The target is UPF0102 protein CLV29_0643, from Actinomycetes.

Target sequence: MNRAELGQFGEDVAVRFLQAHGWTVVERNWRCRSGEIDIIARDGGLFVFCEVKARSGAGFGDPLEAVTRAKLQRLRELVGHWLGAYPGPRQVRIDAIAVIAGDDQLLLRHVRGIA

Starting antibody Fv, numbered sequentially along each chain: VH: EVQLVESGGGLVQPGGSLRLSCAASGFTFSDYSMNWVRQAPGKGLEWVGEIQSKANSYTTHYAESVKGRFTISRDDSKNSLYLQMNSLKTEDTAVYYCARRTGTVSGGYIYFGEFDPWGQGTTVTVSS VL: DIVMTQTPLSLSVTPGQPASISCKSSQSLLNYKGKAFLNWVLQKPGQSPQRLIYEISKRASGVPDRFSGSGSGTDFTLKISRVEAEDVGVYYCMQDFLLATFGQGTKLEIK

Every structure and binding outcome here is a computational prediction, not an assay result.

When heavy I110K + light Y32I is introduced into the starting design, our first template, predicted binding is greatly weakened. In the template, heavy I110 rests against target F17 and shares a backbone hydrogen bond with target L108, while light Y32 touches target M1, F9 and A101. The variant has no reliable modelled pose. A charge beside a phenylalanine may be costly, as may the lost tyrosine ring, but the two effects can't be separated.

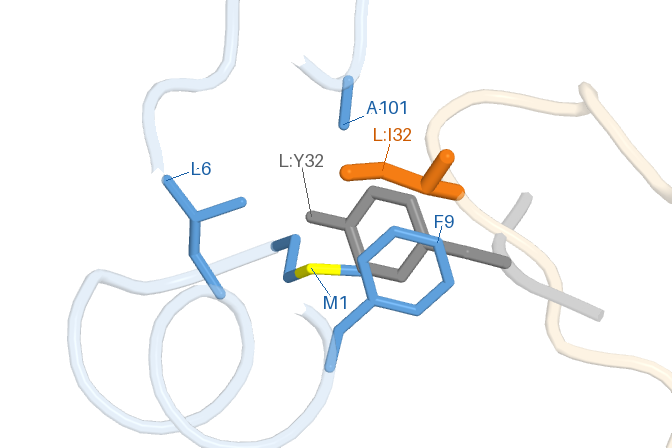
Light Y32I near target M1, F9 and A101, with the old side chain in gray, the new one in orange and target residues in blue. Each close-up shows one of several predicted models, with close polar atoms joined by dashes; a bond that most other predictions lack is treated as absent in the text.

The predicted interaction between the target and the heavy G107Y + light L30D variant suffers badly. Heavy G107 only grazes target R109, whereas light L30 lies against target D12, V13 and R16. No trustworthy pose emerges, so we can only infer a cause: aspartate may be repelled by target D12, or tyrosine may crowd the heavy chain's CDR-H3 loop.

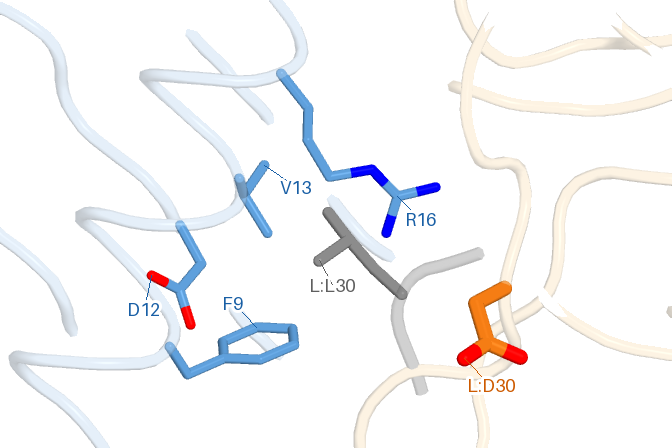
Light L30D with target F9, D12, V13 and R16.

The computed effect of light K33V + light F97Y on binding is strongly negative. Beforehand, light K33 touches target M1, and light F97 in CDR-L3 meets target V13 and R16. Afterward, the antibody can't be placed with confidence. The added hydroxyl might fit poorly beside target V13, though the valine could also be responsible.

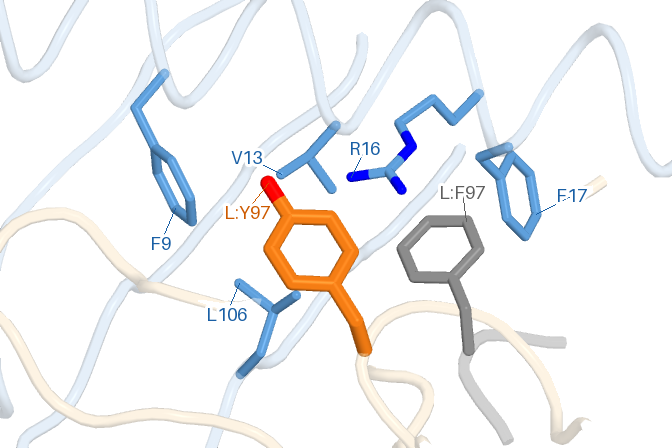
Light F97Y among target V13, R16, F17 and L106.

The heavy F112N + light S28G variant's engagement with the target is predicted to fade. Heavy F112 nestles among target F17, L106 and L108, pairing its backbone with that of L106. The polar asparagine merely brushes target D104 and Q105, and light G28 loses serine's backbone hydrogen bond to target R16. Nearby, heavy Y109 leaves target A98 and I100, and heavy I110 loses its backbone bond. This suggests that the phenylalanine anchors CDR-H3, although both substitutions may contribute.

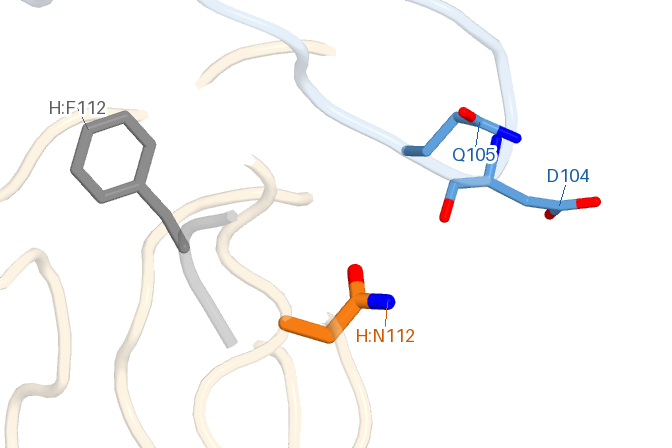
Heavy F112N beside target D104 and Q105, with the old binder overlaid on the new pose.

Basically, heavy F112S pushes predicted binding downward. This time the position changes alone, and the complex no longer has a dependable pose. Serine is probably too small and polar to replace a ring lying among target F17, L106 and L108.

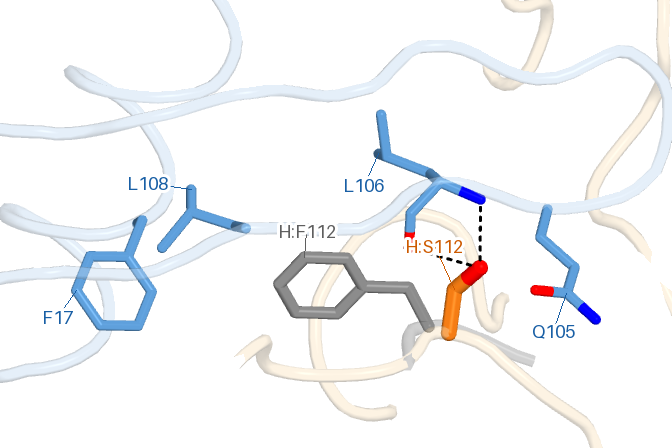
Heavy F112S with target F17, L106 and L108.

Next is light Y32F. Predicted verdict: a loss. Without its hydroxyl, the ring keeps target M1 and F9 but trades A101 for E5, L6 and S56. Light N31 and K33 gain hydrogen bonds to the target backbone, yet light L30 leaves target V13 and R16, and heavy F112 loses its backbone bond. The rearrangement seems to cost more than it returns.

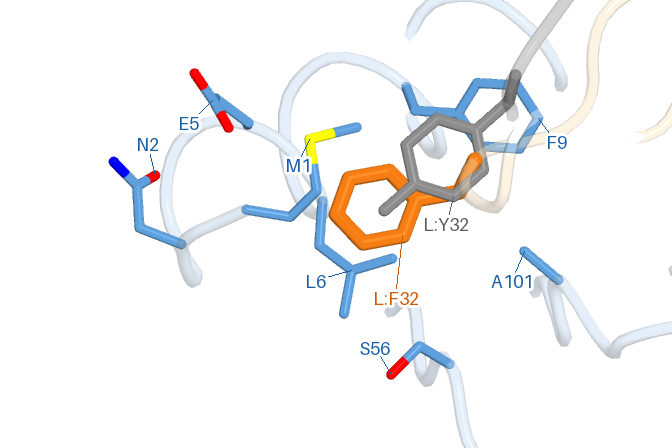
Light Y32F amid target M1, E5, L6, F9, S56 and A101.

When light N31G + light K33F goes into the template, predicted binding is left essentially unchanged. Light position 31 skims target F9 either way, and phenylalanine touches target M1 as lysine does. Light Y32 picks up target L106 and a hydrogen bond to the backbone of target Q105, with no evident net benefit. The starting design remains the template.

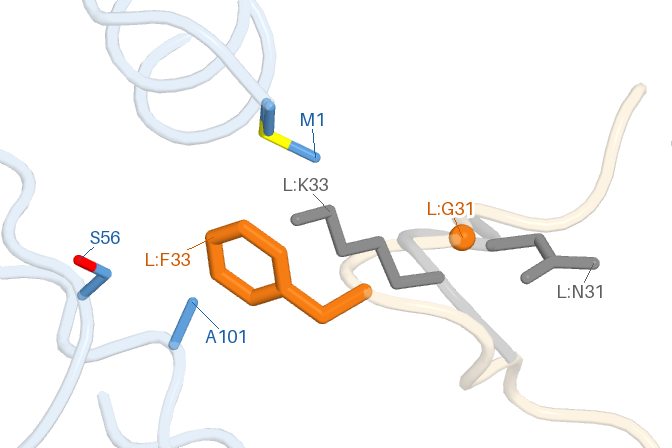
Light N31G + light K33F near target M1, S56 and A101.

The modelled interaction between the target and the heavy G108W variant suffers. Glycine hardly reaches target L108 and R109, while tryptophan covers both, plus target P63, A98, I100 and L107. However, heavy Y109 surrenders those last three and moves to target F17 and the backbone of target L108. The loop appears to slip along the target strand, with the new ring displacing a useful neighbor.

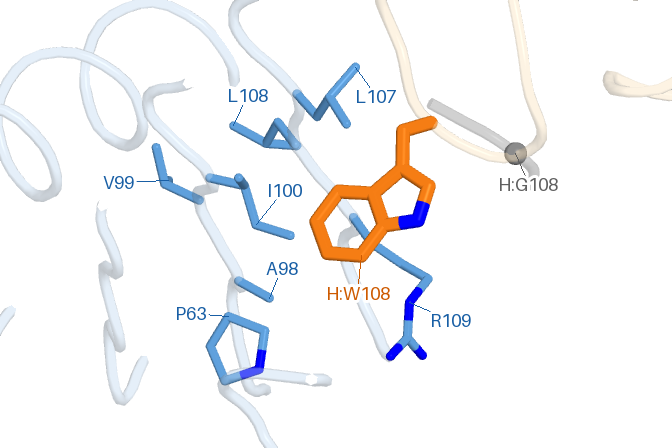
Heavy G108W with target P63, A98, I100 and L107, the old binder superimposed on the new pose.

The predicted effect of light L30I + light K35Y on binding is negative. In the template, light L30 sits on the target helix carrying D12, V13 and R16. Light K35 touches target D103 and D104 and hydrogen-bonds to the D103 backbone. The variant's pose is too uncertain to read, but removing a positive charge beside this acidic loop could hurt, as could isoleucine's different branching.

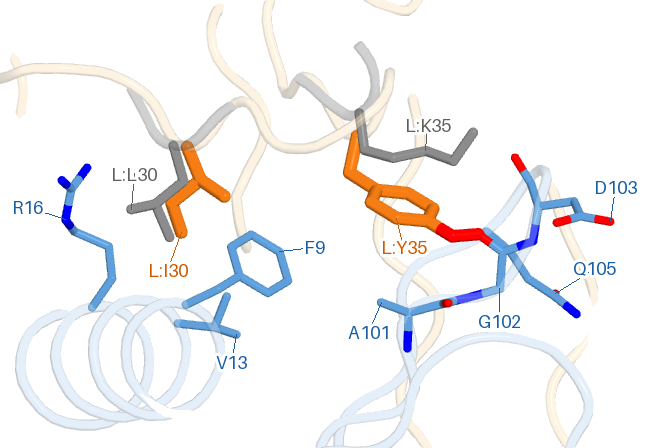
Light L30I + light K35Y with target V13, R16, G102 and D103.

The heavy Y109W + light L98P variant's engagement with the target is expected to intensify. Tryptophan keeps tyrosine's contacts with target A98, I100, L107, L108 and R109 and extends to P63. Heavy G108W reaches the same largely hydrophobic patch, but here no neighbor has to give it up. Light P98 keeps target A20 and adds R16 and F17, while light K35 loses its hydrogen bond to target D103. Either substitution may drive the gain, and both enter the new template.

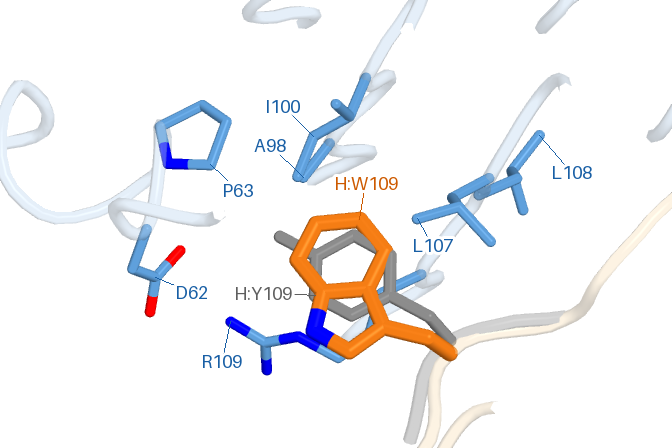
Heavy Y109W against target P63, A98, I100, L107, L108 and R109.

Put simply, heavy I110V + light Y32V sends computed binding downward. Heavy V110 preserves the backbone bond to target L108 but no longer reaches target F17. Light V32 holds target F9 and A101 but drops L6, which tyrosine touches in this template. Both smaller side chains probably leave hydrophobic surface uncovered.

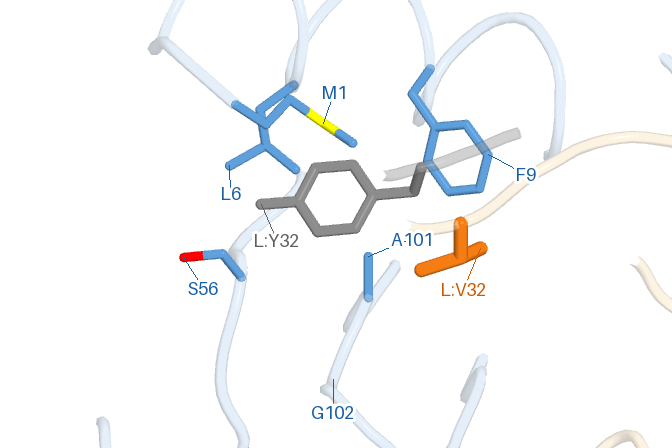
Light Y32V near target L6, F9 and A101.

On to heavy G113N. Computed verdict: a loss. The glycine has no consistent target contact, and asparagine only skims target D104, Q105 and L106. Light E55 and K58 even gain hydrogen bonds to the target backbone, so the contacts don't explain the result. Perhaps the loop needs glycine's flexibility.

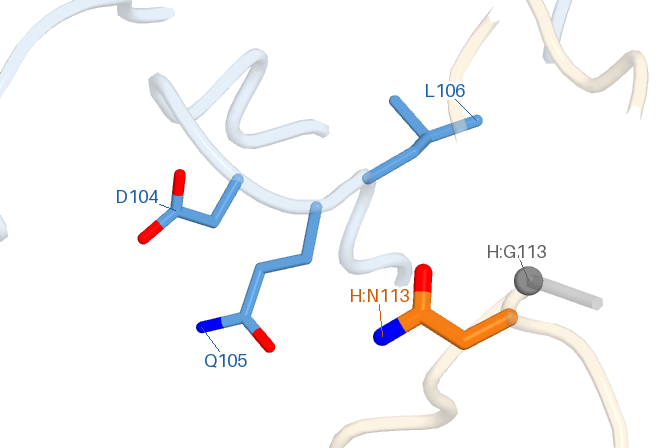
Heavy G113N beside target D104, Q105 and L106.

When heavy Y111R is introduced into the template, predicted binding improves. Arginine lies against target Q105 and L107, as tyrosine does, and adds a hydrogen bond to Q105. Its long stem plausibly preserves the packing while its polar tip finds a partner. The substitution is carried forward.

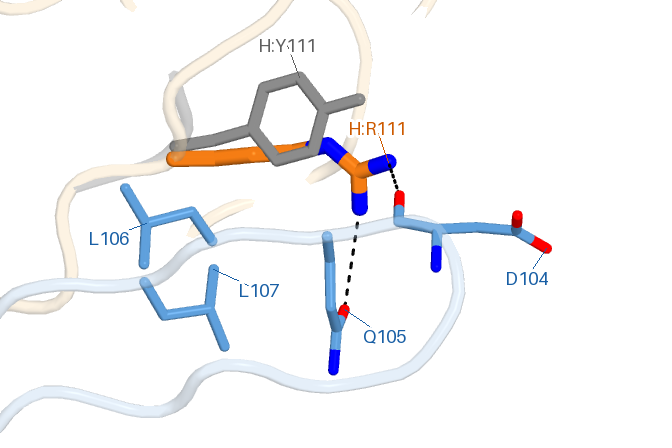
Heavy Y111R with target Q105 and L107.

The predicted interaction between the target and the heavy I110M + light L99M variant is about the same. Heavy M110 retains target F17 and the backbone bond, and now also leans on target L108. Light M99 touches target A20 as leucine does. Light K35 regains its hydrogen bond to target D103, while light Y32 loses target M1. These hydrophobic swaps seem tolerated, but neither is kept.

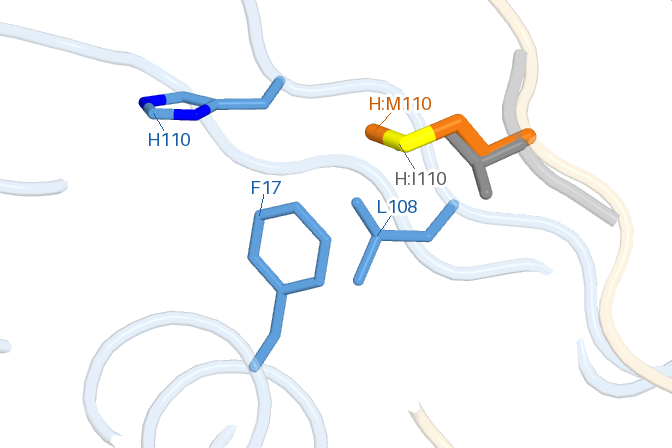
Heavy I110M near target F17, L108 and H110.

The effect of light S28P + light F37R on modelled binding is positive. Proline keeps the backbone hydrogen bond to target R16, arginine takes over phenylalanine's contact with target L106, and light L30 now reaches target F9. Proline may steady CDR-L1, and arginine's charge may suit the acidic target loop near L106, but the contacts change too little to settle the cause. Both substitutions are kept.

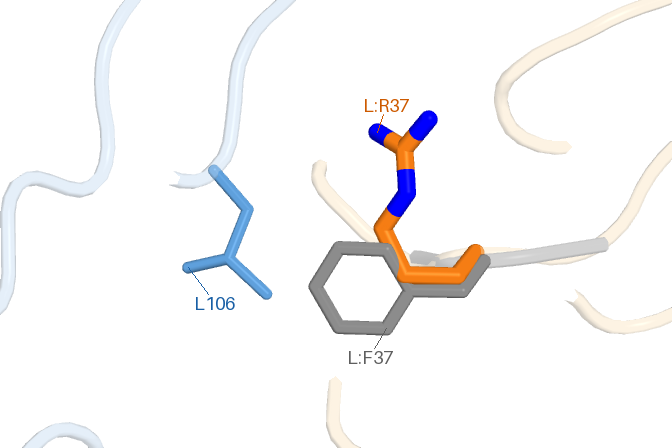
Light F37R beside target L106.

The best design overall carries heavy Y109W + Y111R and light S28P + F37R + L98P. It is predicted to bind far better than the start, through a confidently modelled interface.

Final sequence: VH: EVQLVESGGGLVQPGGSLRLSCAASGFTFSDYSMNWVRQAPGKGLEWVGEIQSKANSYTTHYAESVKGRFTISRDDSKNSLYLQMNSLKTEDTAVYYCARRTGTVSGGWIRFGEFDPWGQGTTVTVSS VL: DIVMTQTPLSLSVTPGQPASISCKSSQPLLNYKGKARLNWVLQKPGQSPQRLIYEISKRASGVPDRFSGSGSGTDFTLKISRVEAEDVGVYYCMQDFPLATFGQGTKLEIK

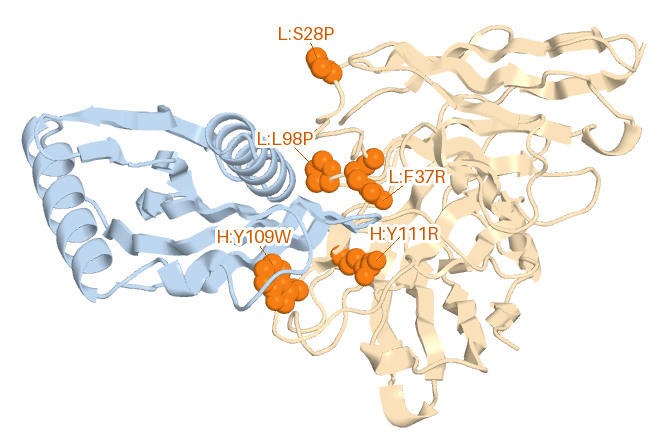
The whole final complex, with the target in pale blue, the binder in pale orange and side chains that differ from the start as orange spheres.

So what does this target want? The predictions favor a CDR-H3 that runs along the target strand, with heavy positions 110 and 112 bonding to the backbone of target L108 and L106. On the heavy chain, that means a large aromatic at 109, a hydrophobic side chain long enough to reach target F17 at 110, arginine at 111 and phenylalanine at 112.

On the light chain, they favor L30, Y32 and F97 against the target's N-terminal helix, with nonpolar residues at 98 and 99 over target A20. Light P28 and R37 are supported as a pair. In the final model, light K35 and K58 form salt bridges with target D103 and D104, respectively, and heavy framework residue H61 hydrogen-bonds to target H21.

The clearest things to avoid are a small polar residue at heavy 112, tryptophan at heavy 108, asparagine at heavy 113 and removal of the light Y32 hydroxyl. Charges at heavy 110 or light 30, and tyrosine at light 97, also look unfavorable, though those predictions come only from paired substitutions.